# Designing a minibinder against ribosomal RNA small subunit methyltransferase A

The surface that this binder covered on ribosomal RNA small subunit methyltransferase A was made of several helices and neighboring loops. It mixed arginines and lysines with acidic, polar and hydrophobic side chains. The binder, a helical protein of 78 residues, met it mainly through its first helix.

Target sequence: MKGARWLVDSLRAKQPFNKDLGQHFLVNDELIDFAVKHTNVCDKDHVLEIGPGPGVLTEALLNLNSKVTAIELDQGAVKHLTEIFAPEIDSGQLDIISGDALKVKWPKEITKVVSNIPYQISSPLIDRLTKYLREQEVPALENVLLLVQEEFGERLVMEYETDVGSLGMTALLDWESQIVKKVAPHNFSPNPKVHSCFVEMTPSGEVFECDKRLVKQVIHTTFTQRRKKIRSTLKSVPKRINRIPQWHSGRWKKAFASLLEDERLDYRPEELDFDDWIELCCDLTENSQDL

Starting binder sequence: GPLTKYEIFDSLHDIYMDYNEDLDGLDEEDREDFLEDVQEFVEDDEVDIDNDDFENILTQIAYTDKELVKKAAEIYRR

Predicted starting complex, target first:
């Protein structure tokens, strides 16, 4: 096992850090060990790694005898990984996909995601993970552990009242999320300007009596005008309502009219909890079913 | 008072994702509609951050579509 510092220095010897890719590489072996132990990675797992860079998490995952698919955009990092992990590539234990993680096809049998991601793709990556989770033919994904900016993690889990928003609220449709470890800048090379954290996301398995897409669009619509009462925002038909099966402008108007006296509509969106949003959308659905 | 950067981020993300639910990107009609929604959003005087912050938010949201980011950033330019 070569260790984090050696792998980072080996890549650095061949190329500078790429600022456009947001490269900050984890150099603390204890944090790498935490990540793979916390997620219980073993030889039964197929792990997806996004942005392996020098391969510091990659090496730890491979040493646990898991199958690894690594998606890397930086061609120099791809070359480095191919040279360092040639035996594991030849055996089929490691598969390196050169490309954009937001565009390339992902393997269908991923059981875990363990990644130090480029921070600029944090939000679209959550969207991609959610789509992957929803599209599984056979549920296999057990756990996601991401190293992200601390502020992003706090918004995703809604750590504080000031973090309540559409990101965290809509994530609850599919995920139970928590910050499991905070990480100071000195644990990276180069040091990022902000603190980081490991966020764990596990599939919630929740099934709702209303369409998740309706809930998401209602949350989105209200949080775009977060200073207004929900009543004011929802009196207008959501712009993309017709993309939700069985929903259209006429049904919406009937649904909203049925809740005109509902006290929940007198709050701002940040004042409703997740269960309130689910109950509101279930009521909208139930009160408009004959359209 | 003015919206925070995070509140602006969340709103722009939500606007974008209402057009990108399938993660296939935006076709030309949806790109035009997105830009109109951005225009409407930034007309709110509570949206008051510097140009670099606004463009950085868009870059994080629509990472894979640099042309769209450029057009949306021009709408806001103060």
């Amino acid at each position: 096992m070569k260790g984090a510092r050696w792998l980072v220095d080996s890549l650095r010897a061949k190329q500078p850090f790429n600022k456009d890719l947001g490269q900050h590489f984890l150099v603390n072996d204890e944090l790498i060990d935490f990540a793979v132990k916390h997620t219980n990675v073993c030889d039964k797992d197929h792990v997806l790694e996004i942005g392996p860079g020098p391969g510091v998490l990659t090496e730890a995952l491979l040493n646990l005898n898991s199958k690894v698919t690594a998606i890397e955009l930086d061609q120099g990092a791809v070359k480095h990984l191919t040279e360092i992990f040639a035996p594991e590539i030849d055996s089929g234990q490691l598969d390196i996909i050169s490309g954009d993680a937001l565009k390339v096809k992902w393997p269908k049998e991923i059981t875990k995601v363990v990644s130090n991601i480029p921070y600029q793709i944090s939000s679209p990556l959550i969207d991609r993970l959610t789509k992957y989770l929803r599209e599984q033919e056979v549920p296999a994904l057990e756990n996601v552990l991401l190293l992200v900016q601390e502020e992003f993690g706090e918004r995703l889990v809604m750590e504080y009242e000031t973090d309540v928003g559409s990101l965290g609220m809509t994530a609850l449709l599919d995920w139970e999320s928590q910050i499991v470890k905070k990480v100071a800048p000195h644990n990276f090379s180069p040091n990022p300007k902000v603190h980081s954290c490991f966020v764990e996301m596990t599939p919630s398995g929740e099934v709702f009596e209303c369409d998740k897409r309706l809930v998401k669009q209602v949350i989105h619509t209200t949080f775009t005008q977060r200073r207004k009462k929900i009543r004011s925002t929802l009196k207008s038909v959501p712009k993309r309502i017709n993309r939700i099966p069985q929903w259209h402008s006429g049904r919406w108007k009937k649904a909203f009219a049925s809740l005109l006296e509902d006290e929940r509509l007198d709050y701002r969106p940040e004042e409703l909890d997740f269960d309130d949003w689910i109950e509101l959308c279930c009521d909208l659905t139930e009160n408009s079913q004959d359209l | 008072g003015p919206l925070t950067k995070y509140e602006i981020f969340d709103s722009l993300h939500d606007i974008y994702m209402d057009y990108n639910e399938d993660l296939d990107g935006l076709d030309e009609e949806d790109r035009e509609d997105f830009l109109e929604d951005v225009q409407e959003f930034v007309e709110d005087d509570e949206v008051d951050i510097d140009n670099d912050d606004f463009e950085n938010i868009l870059t994080q949201i629509a990472y894979t579509d640099k042309e769209l980011v450029k057009k949306a950033a021009e709408i806001y330019r103060r």

All structures and binding outcomes described here were computed from models of the complex, and none was measured. Each trial made one or more replacements in the running best, initially the starting binder, and was compared with it.

## 1. Aspartate 10 to glutamine

Asp10, in the binder's first helix, formed a salt bridge with target Arg155. With glutamine there, computed binding went down sharply, and the binder could no longer be placed reliably. Glutamine can form hydrogen bonds but is neutral and longer, so this site probably needed aspartate's charge, its short reach, or both.

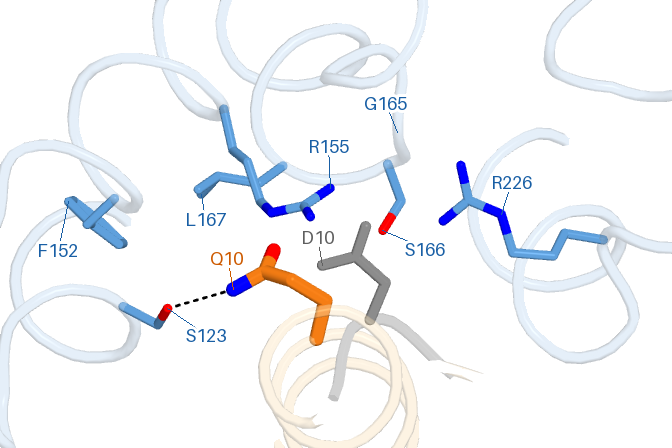
Aspartate 10 (gray) to glutamine (orange), with target residues in blue, including Arg155, Ser166 and Arg226. The close-ups each come from a single predicted structure, whose polar contacts are dashed; some don't hold up in repeat predictions, and the text doesn't count them.

## 2. Histidine 13 to tyrosine, leucine 23 to glycine

Binder His13 hydrogen-bonded to target Ser123 and Asp127, while Leu23, in the loop after the first helix, lay against target Asp127, Arg128 and Lys131. The variant was a poorer predicted binder.

Tyr13 touched target Ser123 and Pro124 but kept only the hydrogen bond to Asp127, and Gly23 made no lasting contact. Either the missing bond or the lost loop packing could have been responsible.

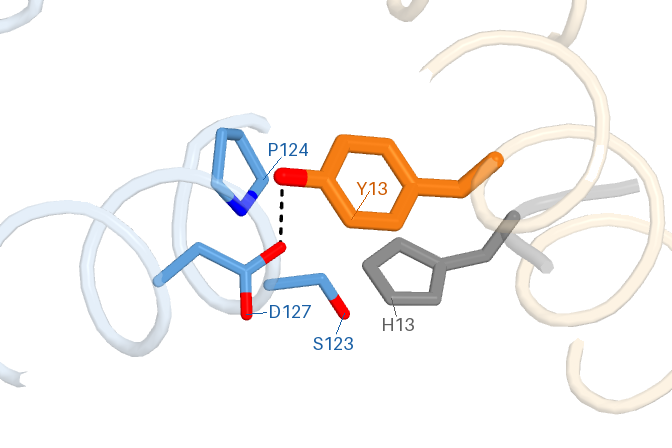
Histidine 13 to tyrosine, beside target Ser123, Pro124 and Asp127.

## 3. Tyrosine 6 to tryptophan

Early in the first helix, binder Tyr6 rested against target Glu151 and Arg155 and hydrogen-bonded to the glutamate. Tryptophan was predicted to stabilize the complex and was carried forward.

Trp6 kept the hydrogen bond and the arginine contact, and also reached target Phe152. Its larger ring system probably covered this aromatic and cationic patch more fully.

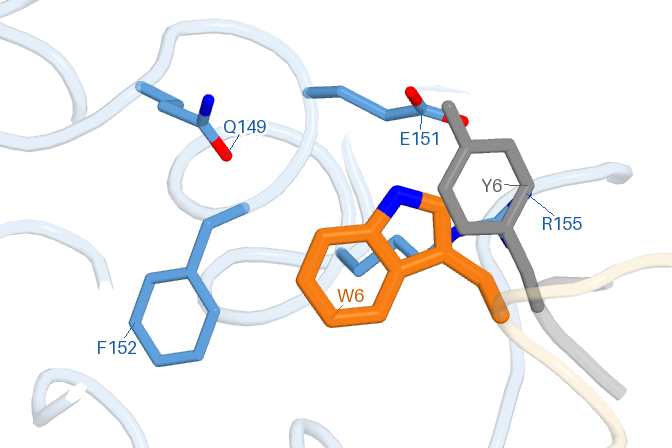
Tyrosine 6 to tryptophan, near target Glu151, Phe152 and Arg155.

## 4. Glutamate 74 to lysine

Glu74, in the binder's fourth helix, had no persistent contact with the target. Reversing its charge left computed binding about the same, and the running best stood. Lys74 found no partner either, which likely explained why the charge mattered so little.

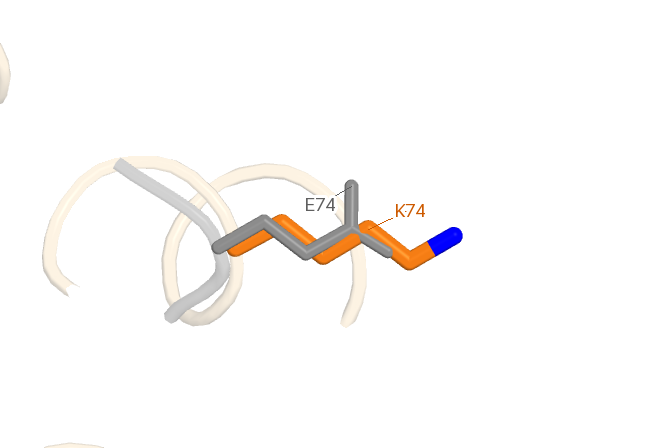
Glutamate 74 to lysine, with no target residue near enough to be drawn.

## 5. Tryptophan 6 to phenylalanine, phenylalanine 9 to tyrosine, aspartate 14 to serine

Along the binder's first helix, Trp6 touched target Glu151, Phe152 and Arg155, Phe9 leaned on target Ser123, and Asp14 hydrogen-bonded to target Ser166 and His220. Together the replacements were expected neither to help nor to hurt, and none was kept.

Phe6 lost the bond to target Glu151 and sat against Arg155, Asp163 and Val164. Tyr9 gained a hydrogen bond to target Ser123. Ser14 kept the bond to target Ser166 and touched His220, Phe223 and Thr224. Gains and losses may have canceled out.

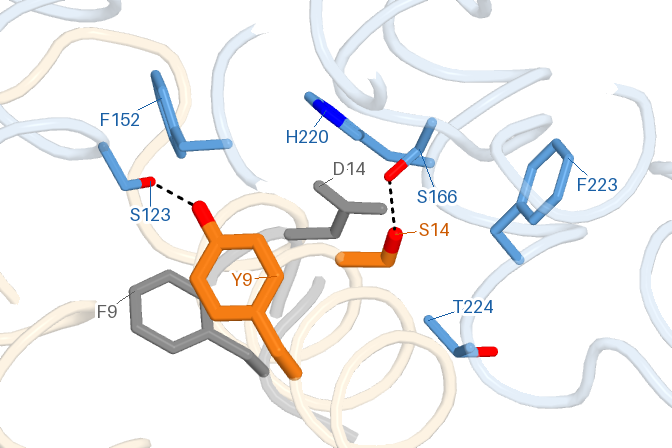
Aspartate 14 to serine and phenylalanine 9 to tyrosine, with target Ser123, Ser166 and His220.

## 6. Leucine 23 to glutamine

The binder's loop residue Leu23 contacted target Asp127, Arg128 and Lys131. Predicted binding held steady with glutamine, so leucine stayed.

Gln23 still lay against target Asp127 and Lys131 and hydrogen-bonded to the aspartate's backbone. This charged patch apparently accepted a polar side chain as readily as a hydrophobic one.

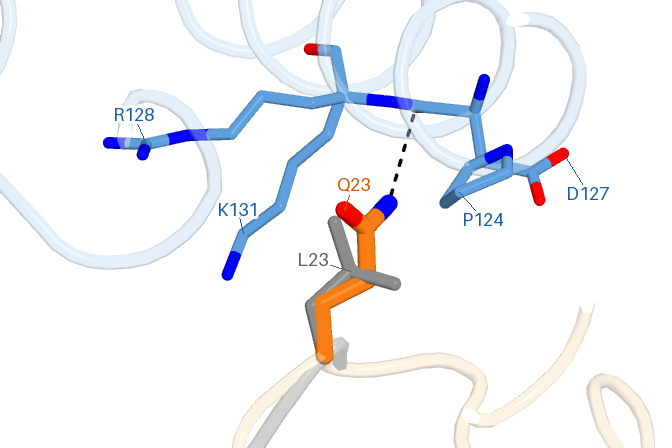
Leucine 23 to glutamine, beside target Asp127, Arg128 and Lys131.

## 7. Glutamate 7 to arginine, glutamate 40 to asparagine, tyrosine 63 to glycine

Binder Glu7 formed salt bridges with target Arg226 and Arg227, as Glu40, in the second helix, did with target Lys239. The binder's loop residue Tyr63 touched target Asp100 and Leu102. The variant was a far poorer predicted binder.

No dependable model of the complex emerged. Removing salt bridges, pointing arginine at arginines and deleting an aromatic ring were all plausible causes, but they could not be separated.

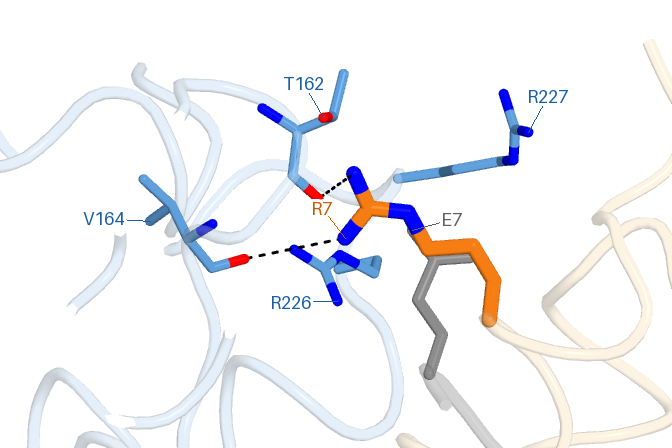
Glutamate 7 to arginine, with target Thr162, Val164, Arg226 and Arg227.

## 8. Aspartate 14 to alanine, aspartate 24 to glutamate

Binder Asp14 hydrogen-bonded to target Ser166 and His220, whereas Asp24, in a binder loop, had no regular partner. Computed binding went up, and both replacements entered the running best.

Ala14 simply rested on target His220, and Glu24 grazed target Lys131. Nearby, binder Asp10 gained hydrogen bonds to target Ser166. Removing a charge from a confined spot may have let the helix settle better, although neither replacement was tested alone.

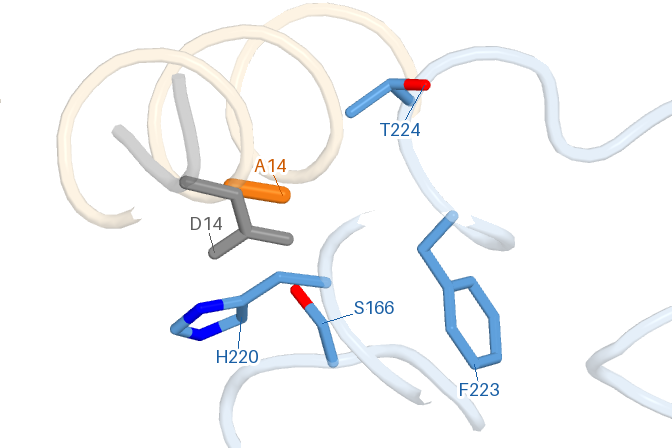
Aspartate 14 to alanine, among target Ser166, His220, Phe223 and Thr224.

## 9. Tryptophan 6 to tyrosine, serine 11 to glutamate

Binder Trp6 now lay against target Arg155 and Leu167. Ser11, on the same helix, touched target Thr224 and hydrogen-bonded to the backbone of Phe223. The pair was predicted to destabilize the complex greatly.

Tyr6 contacted target Arg155 and Asp163. Glu11 lost the bond to target Phe223 and formed a salt bridge with Arg227, while binder Glu7 lost its own bridge to that arginine. Tyrosine had already ranked below tryptophan, and the longer, charged residue at position 11 may have added to the cost by competing with Glu7.

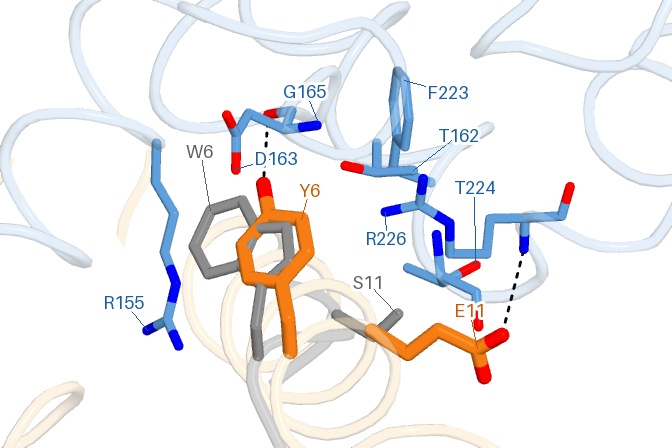
Tryptophan 6 to tyrosine and serine 11 to glutamate, near target Arg155, Asp163, Phe223 and Arg226.

## 10. Alanine 14 to leucine, leucine 23 to proline

Binder Ala14 touched target His220, and binder Leu23 lay along target Asp127, Arg128 and Lys131. The variant was predicted to bind much more weakly.

Leu14 contacted target Ser166, His220, Phe223 and Thr224, while Pro23 only brushed target Lys103 and Lys131. Leucine may have crowded the interface, and proline may have reshaped the loop.

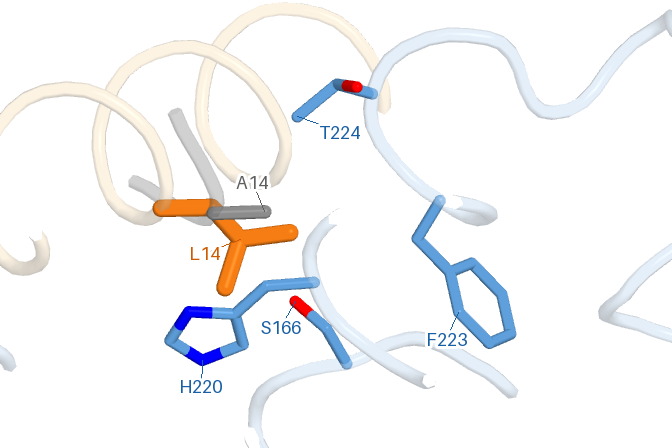
Alanine 14 to leucine, with target Ser166, His220, Phe223 and Thr224.

## 11. Leucine 3 to phenylalanine, histidine 13 to arginine, aspartate 18 to leucine

Leu3, in the binder's opening loop, rested on target Arg226 and Arg227. In its first helix, His13 hydrogen-bonded to target Ser123 and Asp127, and Asp18 to target Gln217. The variant was a better predicted binder and became the running best.

Phe3 kept the same partners. Arg13 retained the bond to target Ser123, formed a salt bridge with Asp127 and reached Leu167. Leu18 settled against target Gln217, His220 and Thr221. Charge pairing and added nonpolar packing could both have contributed, but no replacement could be credited individually.

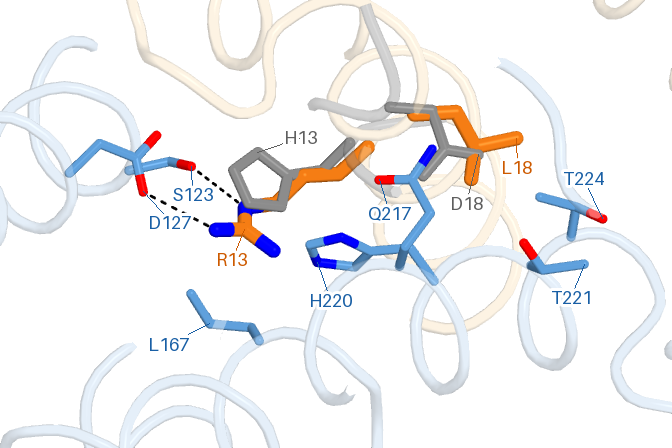
Aspartate 18 to leucine and histidine 13 to arginine, with target Ser123, Asp127, Gln217 and His220.

## 12. Phenylalanine 3 to leucine, alanine 14 to serine, threonine 64 to serine

Binder Phe3 touched target Arg226 and Arg227, Ala14 touched target His220 and Phe223, and the binder's loop residue Thr64 touched target Leu102 and Lys103. Computed binding was essentially unchanged, and the running best remained.

Leu3 kept both arginine contacts, Ser14 added a hydrogen bond to target Ser166, and Ser64 only skimmed its former partners. These conservative replacements seemed tolerable, at least together.

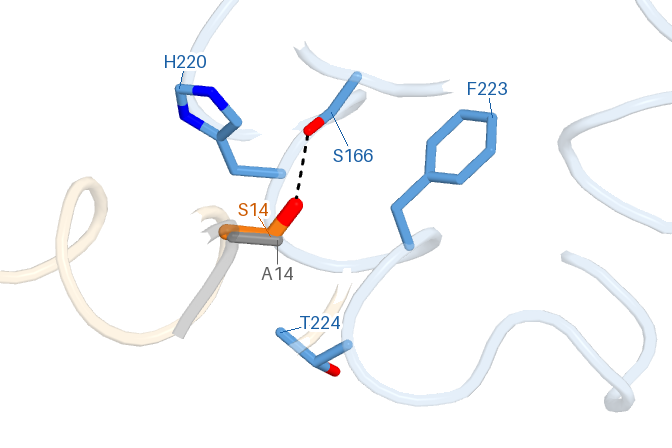
Alanine 14 to serine, beside target Ser166, His220 and Phe223.

## 13. Alanine 14 to leucine

The methyl group of binder Ala14 sat against target His220 and Phe223. With leucine as the only replacement, computed binding went down steeply.

Leu14 touched target Ser166 and His220, while binder Leu18, a helical turn away, lost contact with target Gln217 and Thr221. The branched side chain probably wedged the helix out of place. That reading fitted the tolerance of alanine and serine, and suggested that leucine could have accounted for much of the loss in trial 10.

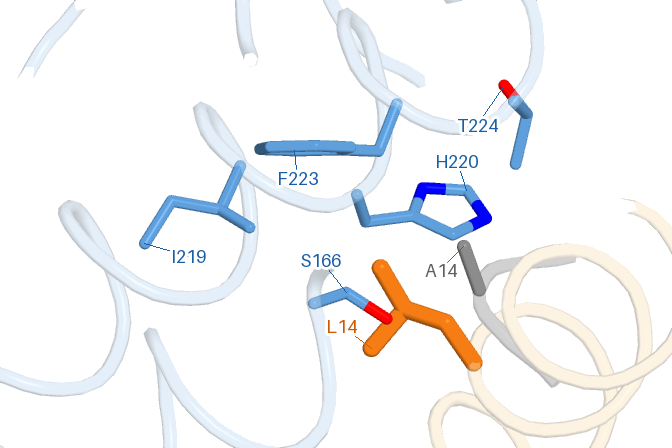
Alanine 14 to leucine, among target Ser166, Ile219, His220 and Phe223.

## 14. Glutamate 7 to alanine, serine 11 to asparagine, aspartate 37 to tyrosine

Binder Glu7 paired with target Arg227, and binder Ser11 hydrogen-bonded to target Arg226 and the Phe223 backbone. Asp37, in the binder's second helix, paired with target Lys239. The replacements were expected to hurt severely.

The binder's placement became too uncertain to read new contacts. As in trial 7, acids facing basic residues had been removed, a likely cause, though the larger residue at position 11 may also have interfered.

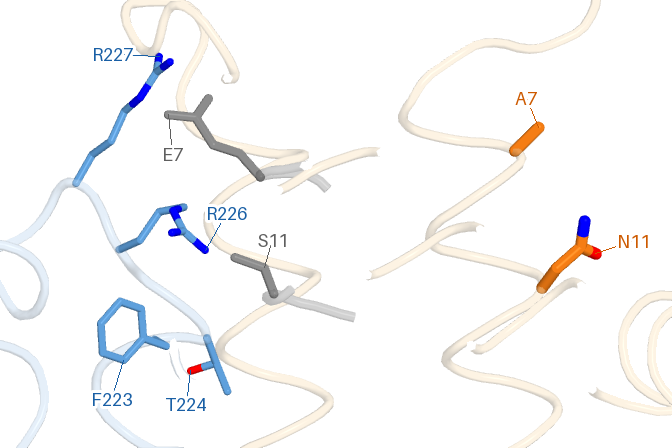
Glutamate 7 to alanine and serine 11 to asparagine, laid onto the earlier design's pose beside target Phe223, Thr224, Arg226 and Arg227.

## The best design and what the target wants

The design from trial 11 was the best overall, and a far better predicted binder than the start. It carried the new residues Phe3, Trp6, Arg13, Ala14, Leu18 and Glu24.

Final binder sequence: GPFTKWEIFDSLRAIYMLYNEDLEGLDEEDREDFLEDVQEFVEDDEVDIDNDDFENILTQIAYTDKELVKKAAEIYRR

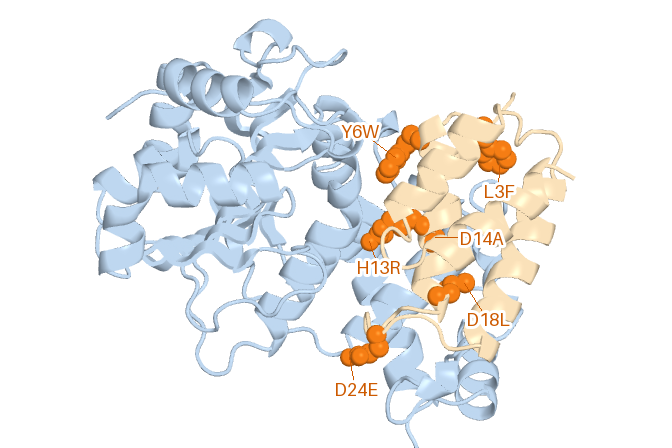
The final complex, with the target pale blue, the binder pale orange and the side chains that differ from the start as orange spheres.

The binder's first helix carried most of the interface. In single replacements, the predictions favored tryptophan over tyrosine at position 6, beside target Arg155, and aspartate over glutamine at position 10, which ended up bonded to target Ser166, Leu167 and Arg226. They also favored a small residue at position 14, against target His220 and Phe223.

With less certainty, because these replacements came in groups, they favored serine at position 11, arginine at 13 facing target Asp127, and leucine at 18 against target Gln217, His220 and Thr221. The same held for acids at binder positions 7 and 37, opposite target Arg227 and Lys239. Binder positions 3, 23 and 74 allowed some latitude. The predictions argued against neutralizing position 10, putting a bulky side chain at position 14, or stripping away the acids that faced the target's basic loops.